# Mutating a nanobody against a Streptomyces NUDIX protein

The target was a NUDIX domain-containing protein from Streptomyces, part of a family known for hydrolyzing nucleoside diphosphate derivatives. Its binding site combined strands, a glutamate-rich helix and loops bearing aromatic and charged side chains.

Target sequence: MSRAVTSLLRRHRRQLRPDEPRWHPRATGSLALWQLDGDIALVLPTYNQRGWYLPGGALEQDEDPERALSRELLEETGLRRQPLRLLVIESVRADPARGKPAGENYIWQVEPPTRQEWDNIRLPPQELKDKRLVPPSDLGQFVRPALERRIRTALKAQATNTTLYLPPSH

Starting nanobody, 117 residues: QVQLVESGGGLVQAGDSLRLSCAASGRFNSKDDRGWFRQAPGKERERVASIRGRSGRTDYADSVKGRFTISRDNAKRTLYLQMNTLKPEDTAVYYCAAQDKYFESYWGQGTQVTVSS

Folding the sequences together gives this model.
Amino acid sequence: MSRAVTSLLRRHRRQLRPDEPRWHPRATGSLALWQLDGDIALVLPTYNQRGWYLPGGALEQDEDPERALSRELLEETGLRRQPLRLLVIESVRADPARGKPAGENYIWQVEPPTRQEWDNIRLPPQELKDKRLVPPSDLGQFVRPALERRIRTALKAQATNTTLYLPPSH
Amino acid sequence: QVQLVESGGGLVQAGDSLRLSCAASGRFNSKDDRGWFRQAPGKERERVASIRGRSGRTDYADSVKGRFTISRDNAKRTLYLQMNTLKPEDTAVYYCAAQDKYFESYWGQGTQVTVSS
Repeated sequence: MSRAVTSLLRRHRRQLRPDEPRWHPRATGSLALWQLDGDIALVLPTYNQRGWYLPGGALEQDEDPERALSRELLEETGLRRQPLRLLVIESVRADPARGKPAGENYIWQVEPPTRQEWDNIRLPPQELKDKRLVPPSDLGQFVRPALERRIRTALKAQATNTTLYLPPSH
Repeated sequence: QVQLVESGGGLVQAGDSLRLSCAASGRFNSKDDRGWFRQAPGKERERVASIRGRSGRTDYADSVKGRFTISRDNAKRTLYLQMNTLKPEDTAVYYCAAQDKYFESYWGQGTQVTVSS
């Protein structure tokens, strides 16, 4: 899994425009499709204007996307989880007005928490102010359209046992 | 949420040194990546230097390597850029920036650095 993900990252990076402005060389993140009884785990950052989001975050330099996911879940939830399978590679367009370079998101299937584990999560208060399990039918009430598209693509990849590429949305 | 305020810009001569500071107020997370960008007239904004929030690892644009040093003091919520051996091509508005783990960027208003020959 780690070698296969590394190969996909190299191919994906070669497709990006290397002369685009960058905050760092790439804006790369790992995100969890993390479910309990079909409901999707979302978190609410304390200082971010995007609202509800998937657990996860940016890779550190030279960090494997799998390791980044496990690190972020441990930091955000206190739970040790390894990604089970890569569901989505999303290409993200640069946004020079916001200083955001082009990059990608990797969305991972993650072993579910137990109900007790979920209920006992203590969120880091400087980063997250809330957590929620959201039925897929309610996603549009909680997340912006771009995140909803990302989550629904991940659900499709999971249901079809595939990995899907999600090109930049316009 | 986080507010960034640059200081330390000014008019200097080629070969001089200058130190920029960036104070963060409001919601501050020391794990955020931080950096300095600059924009010269008629040019696009470019990254000058960055520092990773968790590791402290730094990265520099080729044009400033060996001359500029980014550093931070998380206890004072302050980011620094030490600029040595300044050249006229370093003339620009310098912006302090932070980026959270969801790739949202936060910018200061900028401070002018002008290097005369």

All structures and outcomes here were predicted by computer, and none was measured. Residues are numbered sequentially along each chain, without an antibody numbering scheme.

In the starting model, the binder's third binding loop, CDR3, set Phe103 against the target's strands and paired Lys101 with target Glu72, Glu76 and Glu127. Other binder residues gathered around target Trp23 and Tyr47. Every mutation below was made in the binder.

## Gly35→Arg

With the starting design as the baseline, Gly35→Arg sharply lowered predicted affinity. This CDR1 glycine had only grazed target Trp23, and the mutant could not be placed reliably on the target. There may have been no room for a long side chain.

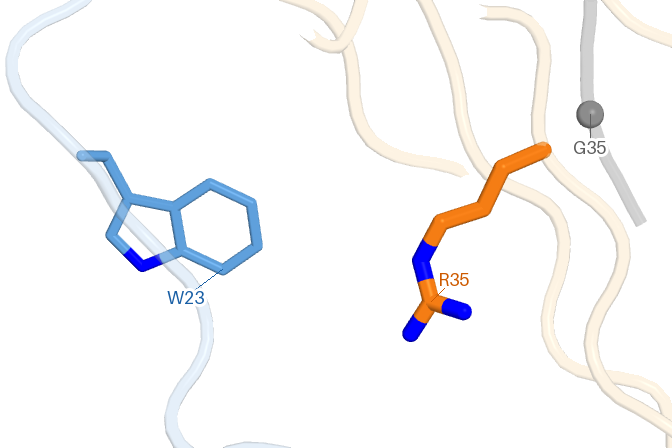
Gly35→Arg beside target Trp23, with the old side chain in gray, the new one in orange and target residues in blue. Dashes in these pictures mark polar contacts in a single prediction; only those that persist from model to model count as bonds in the text.

## Asp33→Pro

Asp33→Pro sent modelled binding far below that of the starting design. The CDR1 aspartate had rested against target Trp23 and His24, hydrogen bonding to the histidine. Proline's side chain cannot make that bond and constrains the backbone, either of which could explain why no convincing complex emerged.

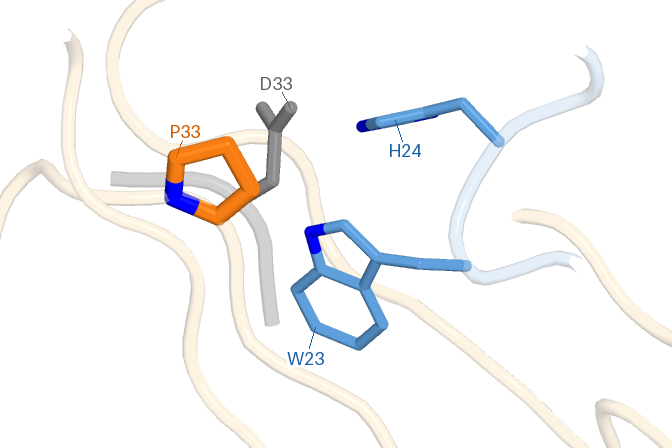
Asp33→Pro with target Trp23 and His24.

## Arg27→Ser and Gln99→Tyr

The predicted outcome of Arg27→Ser with Gln99→Tyr was a gain of affinity. In CDR1, serine lay against target Tyr47 as arginine had. In CDR3, glutamine had contacted target Trp23, while tyrosine reached His24 too, plausibly because its broad ring suited those aromatic neighbors.

Elsewhere, binder Arg47 gained a hydrogen bond to the backbone of target Arg22, binder Ser50 met Trp23, and binder Gln1 left target Tyr47. Neither mutation was tested alone, and both were carried forward in the best design so far.

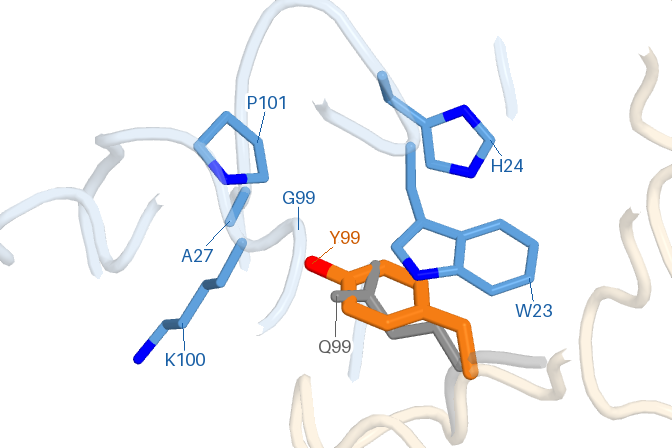
Gln99→Tyr among target residues including Trp23, His24 and Pro101.

## Gly35→Met and Ser105→Asp

The mutant combining Gly35→Met and Ser105→Asp looked like a large step backward in predicted binding. Methionine settled against target Trp23. In CDR3, Ser105 had hydrogen bonded to Trp23 and the backbone of target Arg98; aspartate instead formed a salt bridge with Arg98 and bonded through its backbone to target Arg50.

Among other shifts, binder Lys31 lost its salt bridge to target Glu75. The new contacts apparently did not repay the losses, though the blame could not be divided between the mutations.

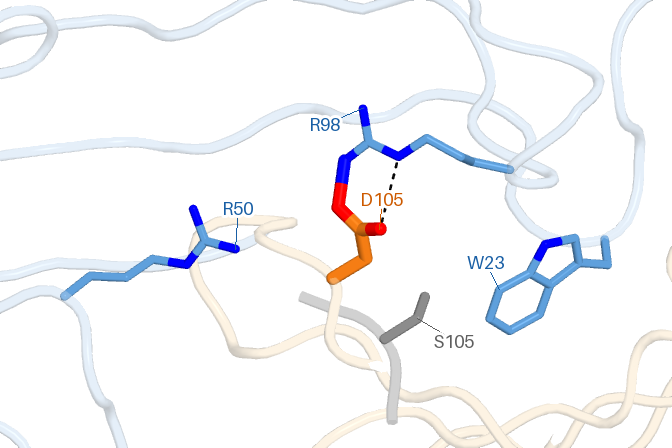
Ser105→Asp with target Trp23, Arg50 and Arg98.

## Asp33→Glu

Given Asp33→Glu, the mutant was expected to bind more tightly than the best design so far. Both acids touched target Trp23 and hydrogen bonded to His24. Binder Arg54 gained contact with target Arg71, while binder Arg47, Ser50 and Arg52 lost contacts along the Trp23 loop.

Glutamate's extra methylene may have eased the hydrogen bond's geometry, but the contacts alone did not explain the gain. Glu33 was kept alongside Ser27 and Tyr99.

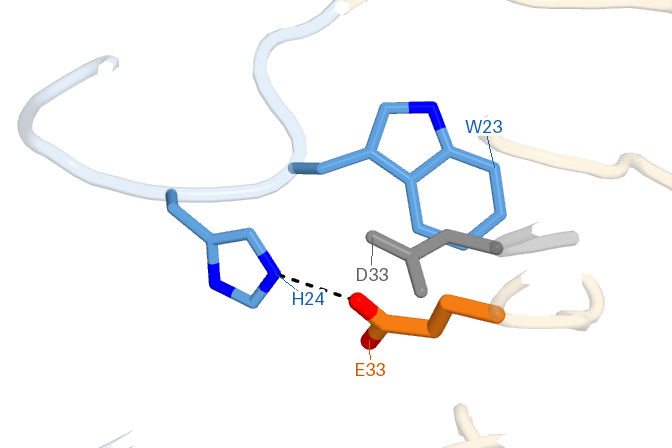
Asp33→Glu next to target Trp23 and His24.

## Ser50→Ala and Tyr99→Phe

Relative to the best design so far, Ser50→Ala with Tyr99→Phe greatly reduced computed affinity. Ser50 in CDR2 had brushed target Trp23, and Tyr99 had leaned on Trp23 and His24. Each mutation removed just a hydroxyl, yet the binder had no dependable placement. At least one hydroxyl seemed to matter, for reasons the contacts did not reveal.

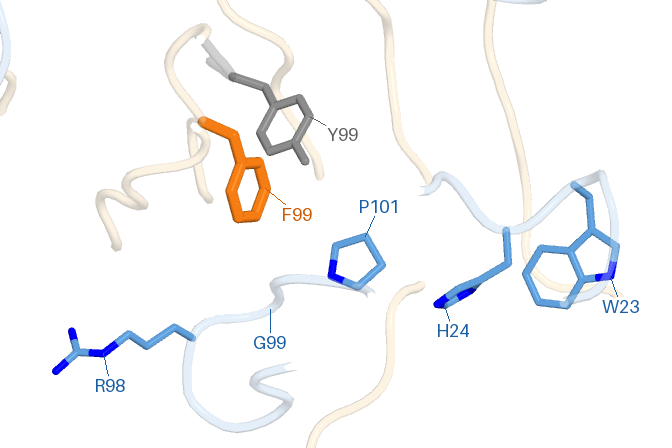
Tyr99→Phe amid target residues including Trp23, His24 and Arg98.

## Glu33→Asp and Glu104→Gly

With Glu33→Asp and Glu104→Gly, predicted binding dropped steeply. Glu33 had bonded to target His24, and Glu104 in CDR3 had formed salt bridges with target Arg50 and Arg98. The mutant's position on the target was uncertain. Because it differed from an earlier best design only by Gly104, the likely cause was the lost charge pairing or a floppier loop.

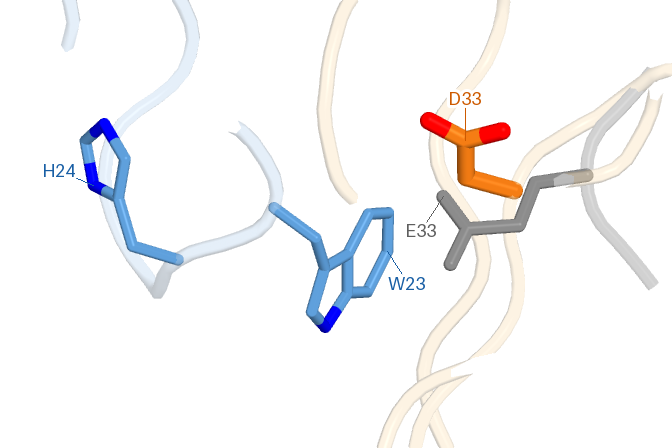
Glu33→Asp alongside target Trp23 and His24.

## Ala98→Glu

For Ala98→Glu, the prediction was a heavy loss of affinity. This CDR3 alanine had made only glancing contact with target Trp23, and the mutant gave no trustworthy complex. A larger, charged side chain may have disturbed the base of the loop.

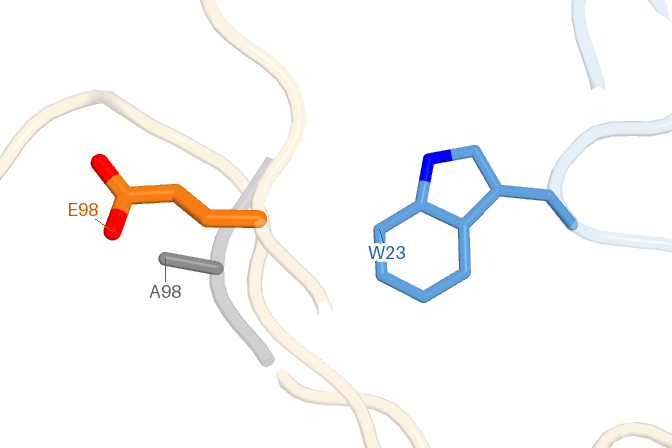
Ala98→Glu near target Trp23.

## Phe103→Tyr and Ser105→Arg

Together, Phe103→Tyr and Ser105→Arg looked like a major setback for modelled binding. Phe103 had nestled against target Ala27, Thr28, Ala58 and Lys100, while Ser105 had hydrogen bonded to target Trp23. No clear binding arrangement remained, perhaps because the added hydroxyl or the bulky arginine crowded the interface.

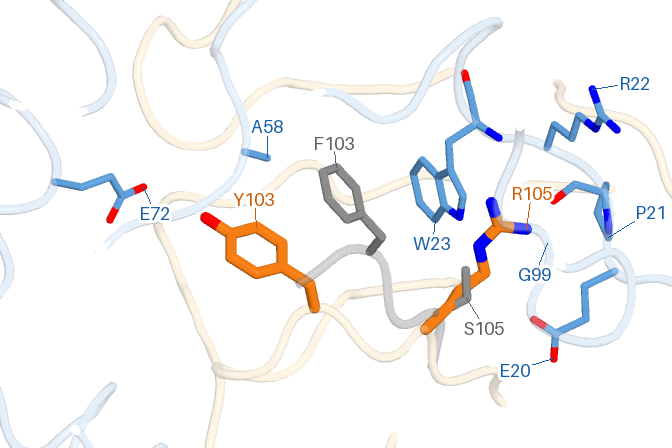
Phe103→Tyr and Ser105→Arg laid onto the earlier design's pose, with target residues including Trp23, Ala58 and Glu72.

## Asp32→Glu and Phe103→Val

Given Asp32→Glu and Phe103→Val, binding was expected to fall far short of the best design so far. Asp32 in CDR1 had only skimmed target Tyr47, whereas Phe103 had covered the patch around target Ala27 and Ala58. The mutant could not be positioned with confidence. Valine was possibly too small for that patch, although Glu32 may have contributed.

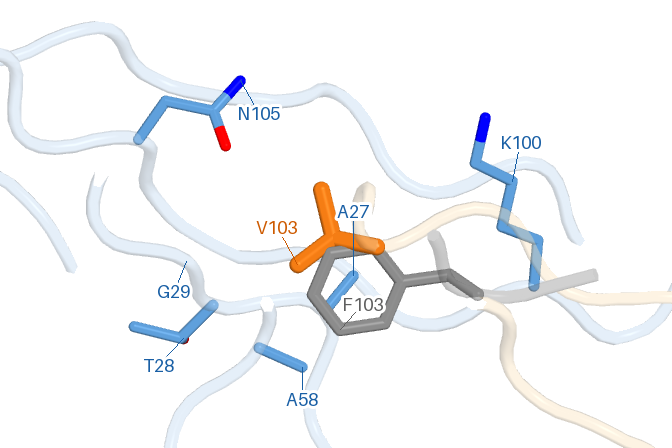
Phe103→Val with target residues including Ala27, Thr28, Ala58 and Lys100.

## Phe103→Gln

Against the same baseline, Phe103→Gln lowered predicted affinity by a wide margin. Glutamine still touched target Ala27, Ala58 and Lys100 and added a hydrogen bond to the backbone of Thr28, while binder Lys101 lost its packing against target Glu72. This single mutation suggested that a polar bond was a poor substitute for a nonpolar ring here.

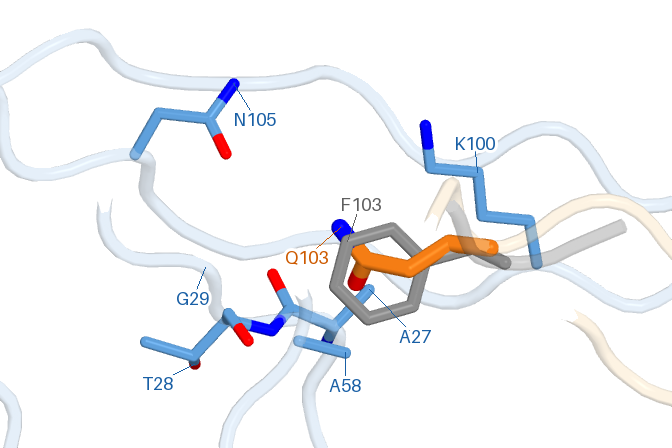
Phe103→Gln facing target residues including Ala27, Thr28 and Ala58.

## Arg34→Phe and Tyr106→Asp

Arg34→Phe with Tyr106→Asp took computed binding a long way down. Arg34 in CDR1 had scarcely met target Trp23, and Tyr106 in CDR3 had hydrogen bonded to the backbone of target Tyr47. Without a reliable model of the mutant complex, losing that bond and disrupting the binder's own structure both remained plausible causes.

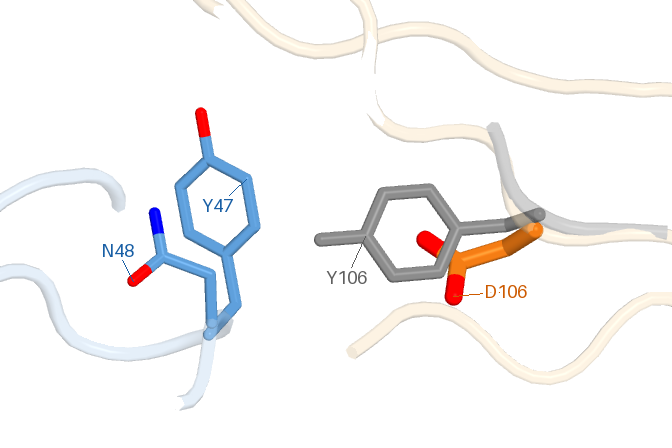
Tyr106→Asp laid onto the earlier design's pose, beside target Tyr47 and Asn48.

## Ser50→Asp and Glu104→Ser

The predicted result of Ser50→Asp with Glu104→Ser was a severe loss of affinity. Ser50 had sat at the edge of target Trp23, and Glu104 had paired with target Arg50 and Arg98. As with the earlier removal of Glu104, no credible complex emerged, though the new charge near Trp23 could also have hurt.

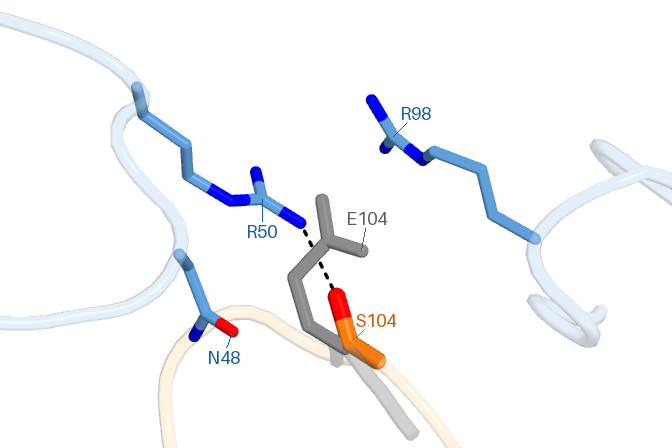
Glu104→Ser with target Asn48, Arg50 and Arg98.

## Arg54→Tyr

The Arg54→Tyr mutant looked like a step backward in predicted affinity. At this CDR2 position, tyrosine preserved packing against target Glu60, Arg71 and Glu75 but gave up salt bridges to Glu60, Glu72 and Glu75. Attraction to that acidic cluster apparently outweighed any repulsion between binder Arg54 and target Arg71.

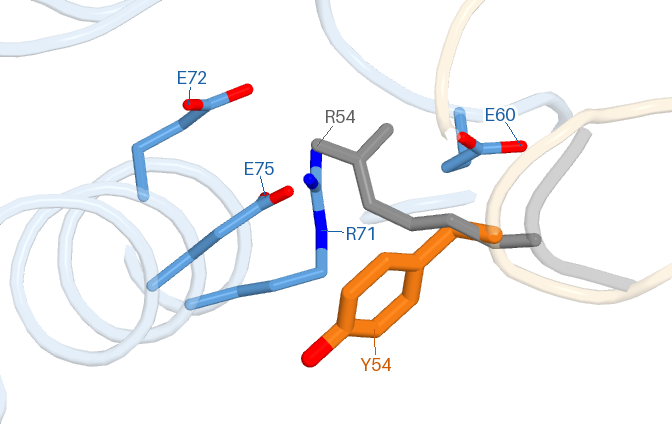
Arg54→Tyr among target Glu60, Arg71, Glu72 and Glu75.

## Ser27→Leu and Arg34→Met

With Ser27→Leu and Arg34→Met, the mutant was expected to bind far more weakly than the best design so far. Leucine retained contact with target Tyr47, and methionine, like arginine, hardly reached target Trp23. Binder Val2 met Tyr47, binder Arg54 lost its packing against target Arg71, and binder Glu44 approached the similarly charged target Asp19. These modest shifts did not readily explain so large a drop.

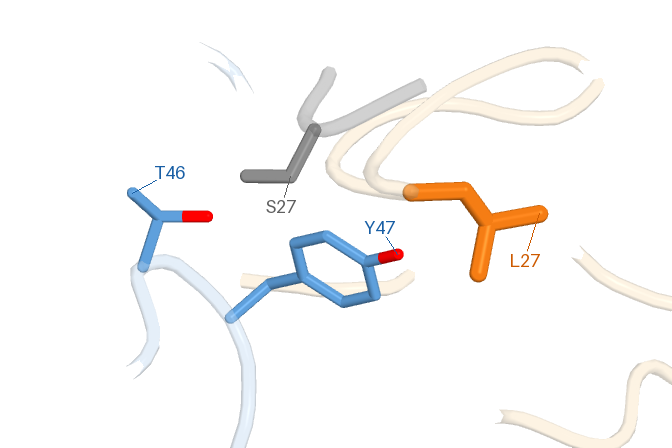
Ser27→Leu beside target Thr46 and Tyr47.

## The final design

The best design overall carried Arg27→Ser, Asp33→Glu and Gln99→Tyr. Its predicted binding was far better than the starting nanobody's, with moderate confidence in the modelled interface.

Final sequence: QVQLVESGGGLVQAGDSLRLSCAASGSFNSKDERGWFRQAPGKERERVASIRGRSGRTDYADSVKGRFTISRDNAKRTLYLQMNTLKPEDTAVYYCAAYDKYFESYWGQGTQVTVSS

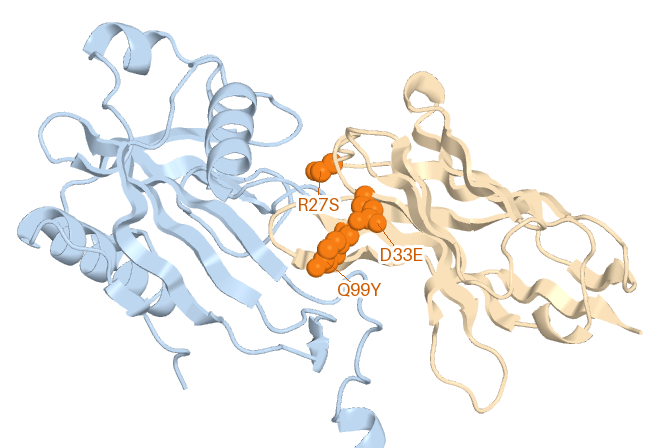
The final complex, with the target in pale blue, the binder in pale orange and side chains that differ from the start as orange spheres.

## What this target wants from a binder

The predictions favored matching the target's charges. Binder Lys31, Arg54 and Lys101 faced its glutamates, although the lysines were never varied, and binder Glu104 met target Arg50 and Arg98. Against the strands, phenylalanine was the preferred side chain at binder position 103. Around target Trp23 and His24, the favored binder combination was glutamate at 33, tyrosine at 99 and a small hydrogen-bonding serine at 105.

The models argued against proline at 33, bulk at 35, glutamate at 98, glutamine at 103 and removing the charge at 54 or 104. Mutants at 34, 50, 105 and 106 also fared poorly, but always carried a second mutation, so the needs of those positions remained less certain.